Q: The target is a DUF4224 domain-containing protein from Nitrosomonas.

Target sequence: MSIFLTKEELFEMTERQIPSKQIEWLINRGYKYDVTAGGKVLVLRDYVKMRFGMPVDDKQFNKTEPDFSSL

Starting nanobody sequence: QVQLQESGGGLVQTGGSLRLSCKASGRYRSIRIAAWSRQAPGKQREFVASILFALSSTYYSGSVKGRFTVSRDNAKETVYLQMNDLKPEDSAVYYCAAALGPVRADDIGQYDYWGRGTQVTVSS

The two are predicted to dock like this:
Amino acid sequence: MSIFLTKEELFEMTERQIPSKQIEWLINRGYKYDVTAGGKVLVLRDYVKMRFGMPVDDKQFNKTEPDFSSL
Amino acid sequence: QVQLQESGGGLVQTGGSLRLSCKASGRYRSIRIAAWSRQAPGKQREFVASILFALSSTYYSGSVKGRFTVSRDNAKETVYLQMNDLKPEDSAVYYCAAALGPVRADDIGQYDYWGRGTQVTVSS
């Protein structure tokens, strides 16, 4: 499972398909995000969980190499 | 506006199972997180379980973890609570709740929309 929300998860969260509209939604609600050079919207899965007080999978560091540079 | 209606409560023996339904009407797609809470007579309403819609992530109180499962069905616009291995201490009015924005999953006081509740009674 990617550390970023999938396209489907982003749609479920924002009700938007178009990246610029997704970014508008995220900005209006104070969500942290990033955008790739190709225009893909990136939101960290664990960040969203933490914002809702949901448990975070502590095994993420052991399943694959951590990628803290993308945070 | 979201309106929530619980159903599926009833009388069941210890060790039994029930499935509660929470039908949402209005702006189902705007729901970000839903929760179940319960209140027994003379007690404070307490958190039971929650589901974060975008990720399908779930969170359970310690008293129900391993016995209860929260889920949802987008086509039916319904949130479920499957309750297995029921005990007399599970007897309560069960309430469905929802929020359209960020709230702490286990802080039932932050949820915006509430159902009227459904009674669950577990006999010994």

A: All structures and outcomes here are computed predictions, and none has been checked by experiment.

Q: True or false: A54->V in the binder's CDR2, numbering sequentially along the chain, would favor binding over the starting design.

A: False; predicted binding is about the same. Alanine rests against target M13, and the larger valine also reaches target E9. Elsewhere, binder P102 gains contact with target F52, while binder N74 loses its hydrogen bond to target E12. The gains and the loss may cancel, and the starting design stays.

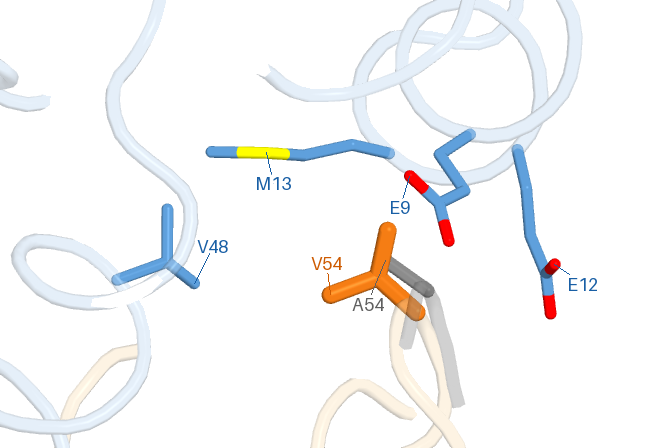
Binder change A54->V near target E9, E12, M13 and V48, with the old side chain gray, the new one orange and target residues blue. The close-ups each come from a single predicted structure, whose polar contacts are dashed; the text follows the consensus of the predictions, so the two can differ.

Q: True or false: S50->V, also in CDR2, makes the nanobody a weaker binder.

A: False; its predicted binding barely shifts. Serine only grazes target M54, whereas valine packs against it. Binder Y59 also meets that methionine and binder P102 meets target F52, but binder I33 loses its hold on M54. The packing seems redistributed rather than improved.

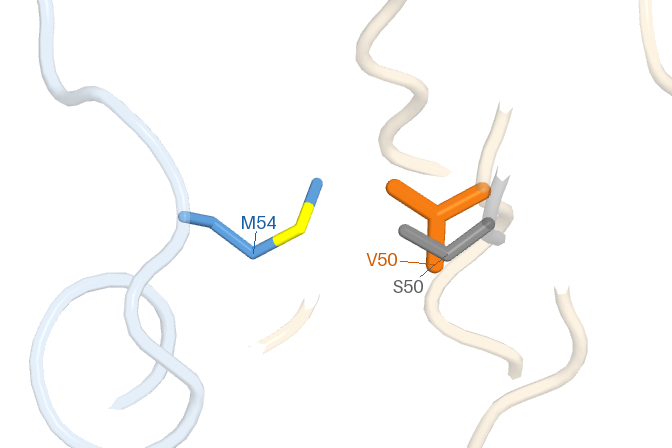
Binder change S50->V beside target M54.

Q: Does the L52->F variant, in CDR2, enhance binding?

A: No, it is predicted to reduce binding. The binder's leucine sits against target F52 and M54, two hydrophobic side chains. With phenylalanine, the complex cannot be modelled with confidence. A rigid ring may be too bulky here, but that is an inference.

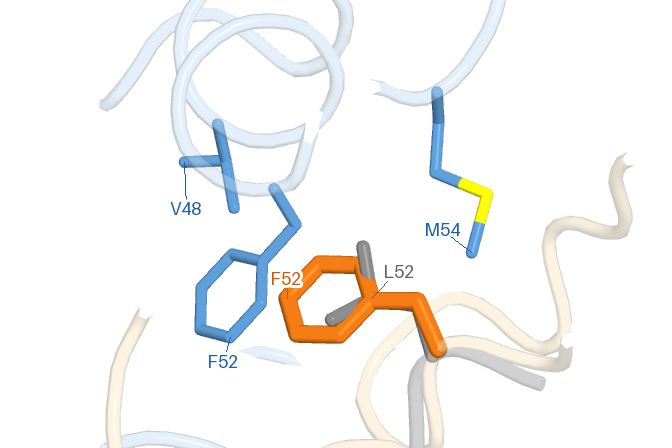
Binder change L52->F near target V48, F52 and M54.

Q: Would A54->F in the binder disrupt binding?

A: No, predicted binding looks undisturbed. The ring keeps alanine's contact with target M13 and extends to target E12, V48 and F52. Binder S30 gains a hydrogen bond to target E15 and binder S57 meets target M54, while the bond from binder N74 to target E12 goes. There is room for a large side chain, but filling it brings no net gain.

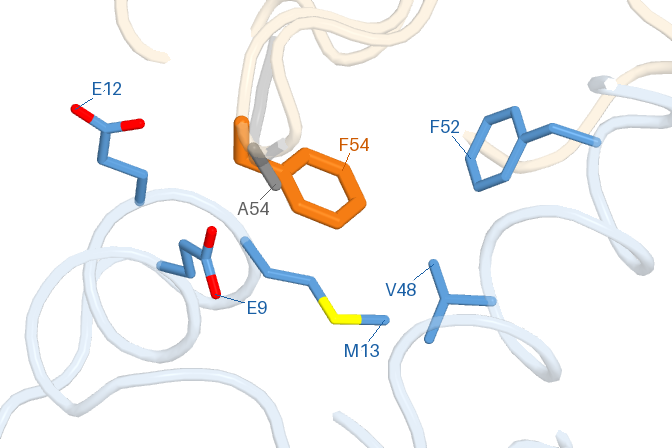
Binder change A54->F near target E9, E12, M13, V48 and F52.

Q: Is it correct to say that the R32->K variant, in CDR1, outperforms the starting design?

A: Correct; it is predicted to bind better and becomes the best design so far. Arginine donates a hydrogen bond to the backbone of target M13 and lies against target W25 and F52. Lysine keeps that bond and the F52 contact, gives up W25, packs against M13 and forms a salt bridge with target E15.

Binder S30 also bonds to E15, and binder N74 lets go of target E12. Both of those shifts accompany A54->F without benefit, so the lysine's own contacts, especially the salt bridge, are the likelier explanation.

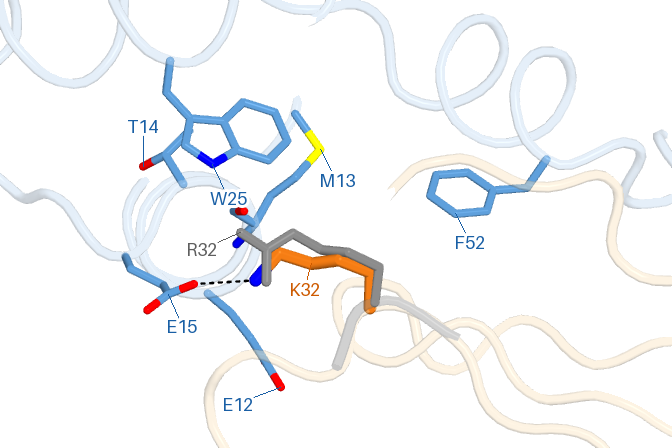
Binder change R32->K near target E12, M13, T14, E15, W25 and F52.

Q: With K32 in place, true or false: the CDR2 change I51->V would favor binding.

A: False; predicted binding is essentially unaffected. Isoleucine and valine both just brush target M54, so removing one carbon alters little at the interface. The binder keeps I51.

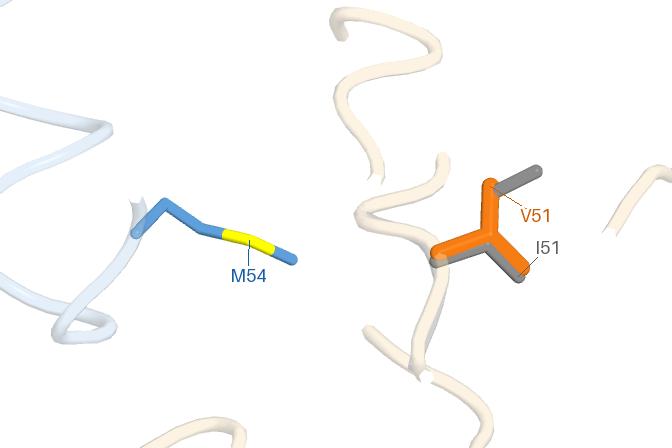
Binder change I51->V near target M54.

Q: True or false: L52->F weakens the binder now that it carries K32.

A: True, it is predicted to be weaker. Leucine's packing against target F52 and M54 again gives way to a complex with no reliable placement. The lysine in CDR1 does not appear to make the ring any easier to accommodate.

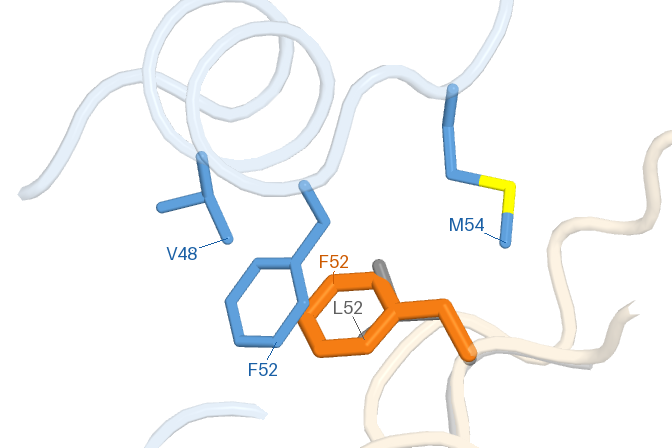
Binder change L52->F, in the K32 design, near target V48, F52 and M54.

Q: Does combining S30->A in CDR1 with V103->Y in CDR3 enhance binding?

A: No, predicted binding falls. Alanine lacks the hydroxyl that binder S30 offers target E15, and tyrosine adds bulk where valine only skims target R51 and F52. The variant's binding arrangement is uncertain, and either change could be responsible.

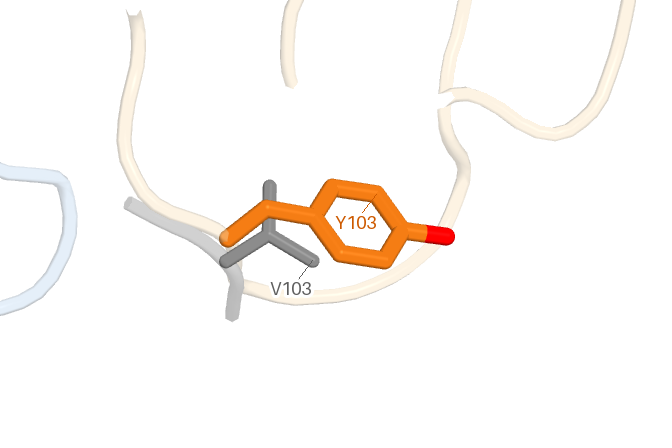
Binder change V103->Y, with no target residue close enough to be drawn.

Q: Would S30->Q together with L52->Q disrupt the nanobody's binding?

A: Yes, binding is predicted to suffer, and no dependable complex emerges. One glutamine lengthens the short side chain that bonds to target E15. The other puts a polar amide where leucine meets the hydrophobic target F52 and M54. Both are plausible costs, and this variant cannot separate them.

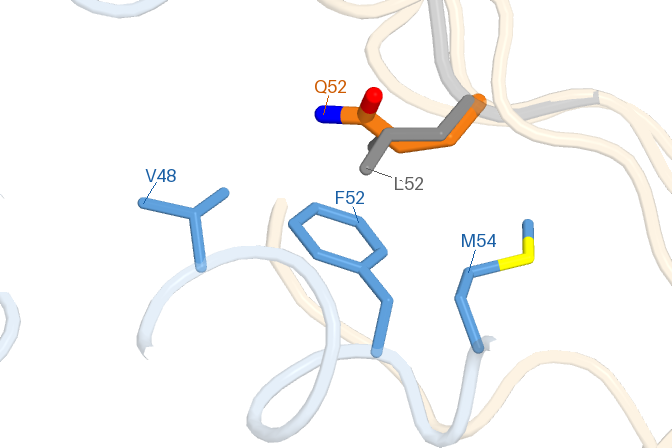
Binder change L52->Q near target V48, F52 and M54.

Q: Is it correct that R29->S, in the binder's CDR1, outperforms the best design so far?

A: Incorrect; predicted performance is on par. In this design the arginine only grazes target F11 and E15, and serine still grazes E15. Binder K32 gains a hydrogen bond to the backbone of target E12, binder A54 meets E12, and binder P102 meets target Y31, with no net benefit. The arginine looks dispensable, though it stays.

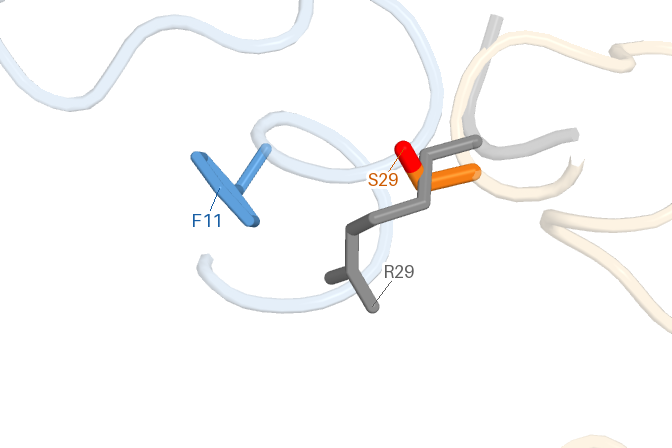
Binder change R29->S near target F11.

Q: True or false: A54->V would favor binding in the design carrying K32.

A: False; predicted binding is much the same. Valine again adds target E9 to alanine's contact with target M13, this time with no shifts elsewhere. That extra contact seems worth little by itself.

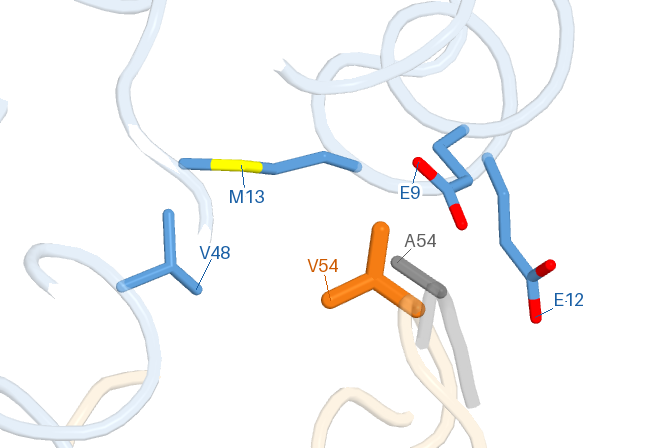
Binder change A54->V, in the K32 design, near target E9, E12, M13 and V48.

Q: True or false: A54->V paired with P102->D, in CDR3, makes a weaker binder.

A: False, it is predicted to be stronger, and both changes enter the best design so far. Valine touches target E9 and M13 as before. Proline lies only loosely near target Y31, R51 and F52. Aspartate forms a salt bridge with R51, accepts a hydrogen bond from Y31, and packs against Y31 and F52.

Since valine alone makes little difference in the same design, the aspartate probably supplies the gain, although the two could cooperate. Its negative charge suits a site offering an arginine and a tyrosine hydroxyl.

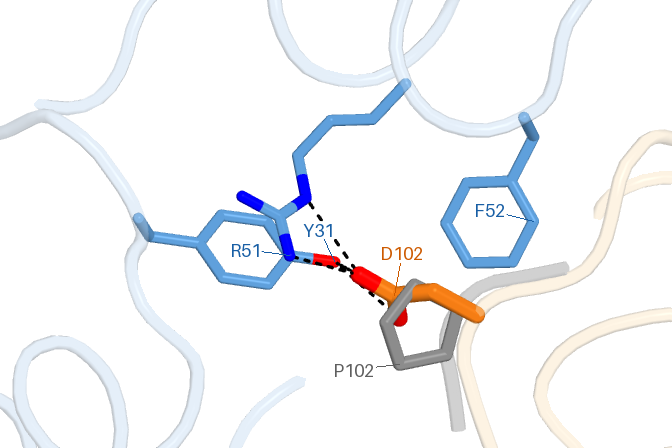
Binder change P102->D near target Y31, R51 and F52.

Q: Does the S57->K variant, in CDR2, enhance binding?

A: No, predicted binding drops sharply. The binder's small serine tucks against target M54, and with lysine there is no trustworthy model of the complex. A long, positive side chain may crowd the methionine or be repelled by nearby target K49.

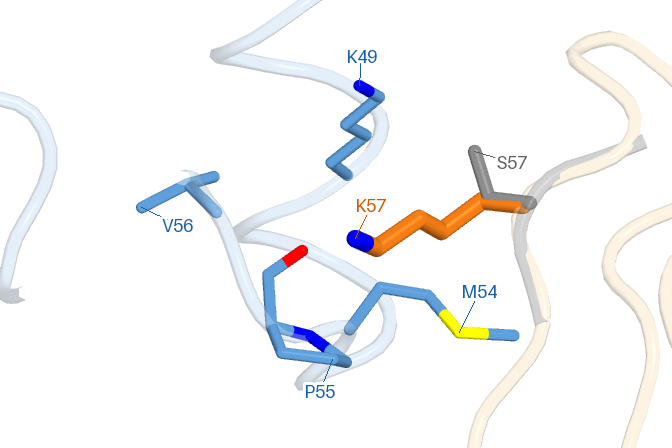
Binder change S57->K, laid onto the earlier design's pose, near target K49, M54, P55 and V56.

Q: Would S50->V disrupt binding now that the binder has K32, V54 and D102?

A: Yes, predicted binding is severely disrupted. As earlier, valine turns a glancing touch on target M54 into packing, and binder Y59 joins in while binder I33 withdraws. This time binder S57 also loses M54, and binder D102 loses target F52. Those further losses may explain why a change tolerated in the starting design is so costly here.

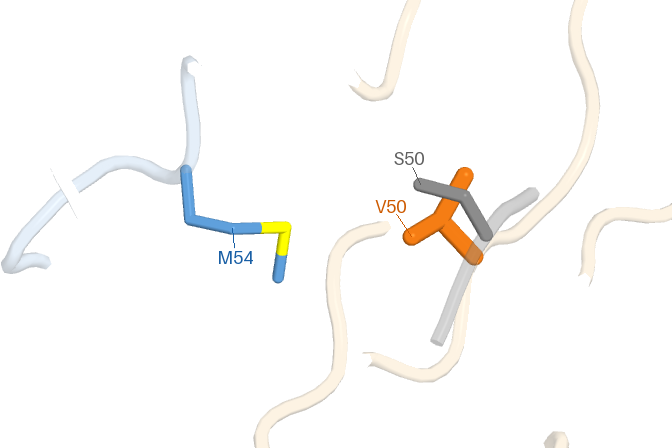
Binder change S50->V, in the design with K32, V54 and D102, beside target M54.

Q: Is it correct that the binder's L52->V variant outperforms the best design so far?

A: Incorrect; it is predicted to underperform by a wide margin. Valine still contacts target F52 and M54, but binder I33 and S57 both lose M54. Binder Y59 gaining M54 and binder D102 packing against target R51 do not compensate. With phenylalanine also faring poorly, leucine's particular shape seems to matter beyond its being hydrophobic.

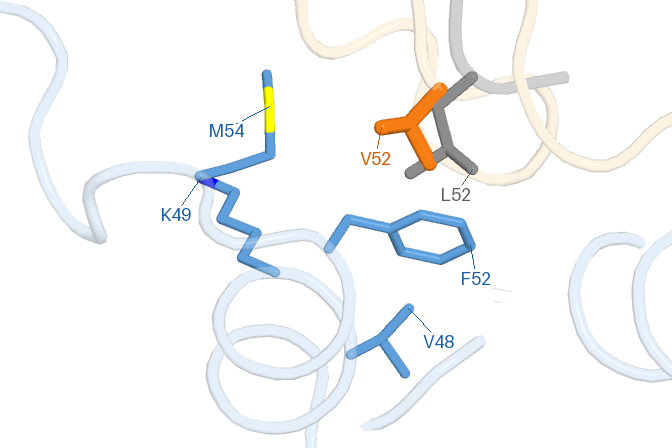
Binder change L52->V near target V48, K49, F52 and M54.

Q: True or false: S30->G in CDR1 with R104->H in CDR3 would favor binding.

A: False; the pair is predicted to disfavor it. Glycine replaces serine's hydrogen bond to target E15 with one from its backbone, but binder K32 loses its salt bridge to that glutamate. Histidine, like arginine, hardly reaches target F52 and G53. The lost salt bridge is a plausible cause, though neither change is seen alone.

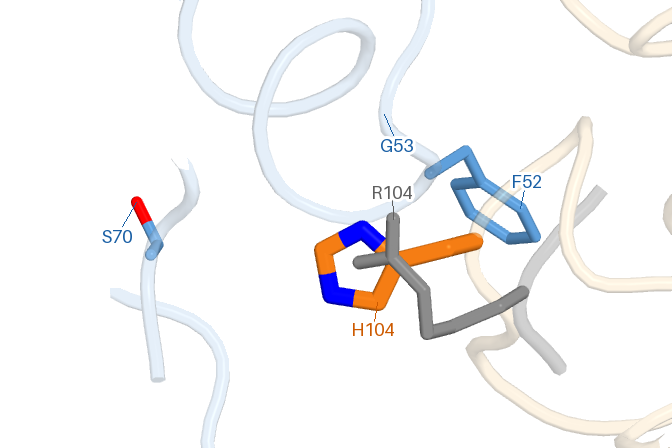
Binder change R104->H near target F52, G53 and S70.

Q: True or false: I51->R, in CDR2, makes the nanobody a weaker binder.

A: True, it is predicted to be weaker. Both side chains merely brush target M54, and binder K32 even gains packing on target M13, so the contacts do not explain the decline. A charge may unsettle the nanobody itself at a position where the hydrophobic valine is tolerated.

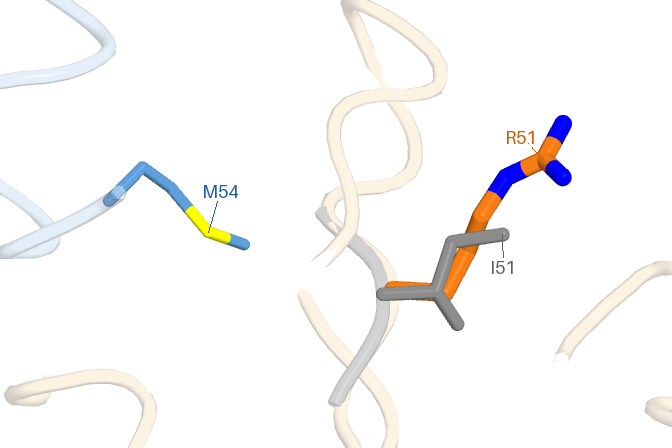
Binder change I51->R near target M54.

Q: Does the Y59->L variant, in CDR2, enhance binding?

A: Yes, it enhances predicted binding and becomes the best design so far. Tyrosine and leucine both rest on target P55, so the contacts offer no clear reason. A smaller, nonpolar side chain may simply fit the proline ring better.

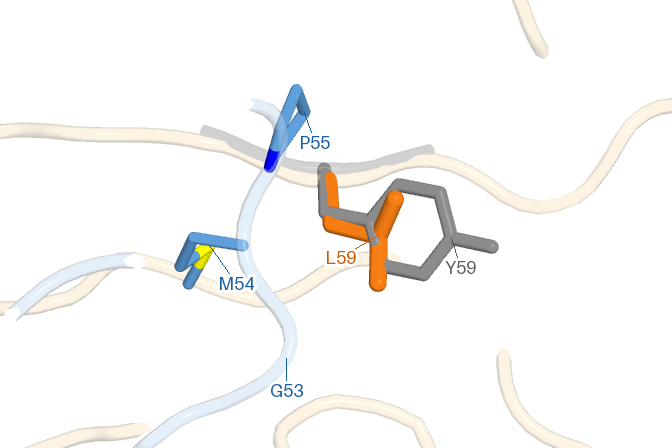
Binder change Y59->L near target G53, M54 and P55.

Q: Which design is best overall?

A: The one carrying R32->K, A54->V, P102->D and Y59->L. It is predicted to bind far better than the starting design, with moderate confidence in the modelled interface.

Final sequence: QVQLQESGGGLVQTGGSLRLSCKASGRYRSIKIAAWSRQAPGKQREFVASILFVLSSTLYSGSVKGRFTVSRDNAKETVYLQMNDLKPEDSAVYYCAAALGDVRADDIGQYDYWGRGTQVTVSS

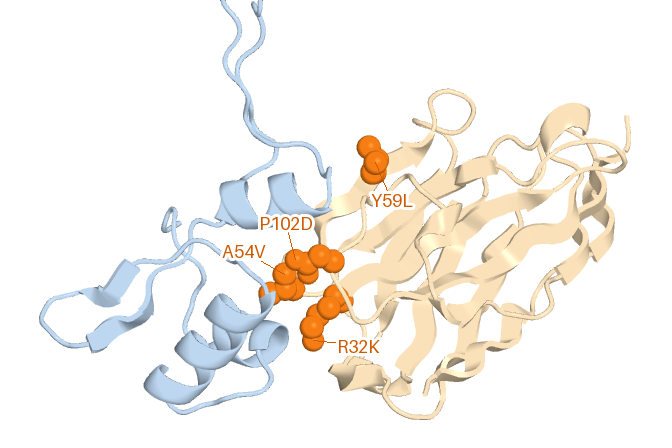
The whole final complex, with the target pale blue, the binder pale orange and side chains that differ from the start as orange spheres.

Q: What does this target want from a binder?

A: The predictions favor a closely fitted hydrophobic center with complementary charges around it. Binder I33 and L52 cover target F52 and M54, helped by a small S57 and by A105, which packs on M54 and bonds backbone to backbone with F52. Binder L55 lies against target L5, E9, R45, V48 and K49, and leucine is preferred to tyrosine at binder position 59, against target P55.

On the acidic side, the predictions favor binder K32 and S30 at target E15, while the framework's R72 pairs with target E12. On the basic side, they favor binder D102, which in the final model pairs with target R29 and R51 and bonds to Y31. Binder L100 adds a backbone hydrogen bond to target R29.

Binder position 54 accepts hydrophobic side chains of several sizes, and binder position 29 can do without its charge. The predictions argue against replacing binder L52, putting lysine at 57 or arginine at 51, and using valine at 50 once the other contacts are in place. Every variant that replaces binder S30 also fares worse, though always alongside a second change, so keeping that serine is the cautious choice.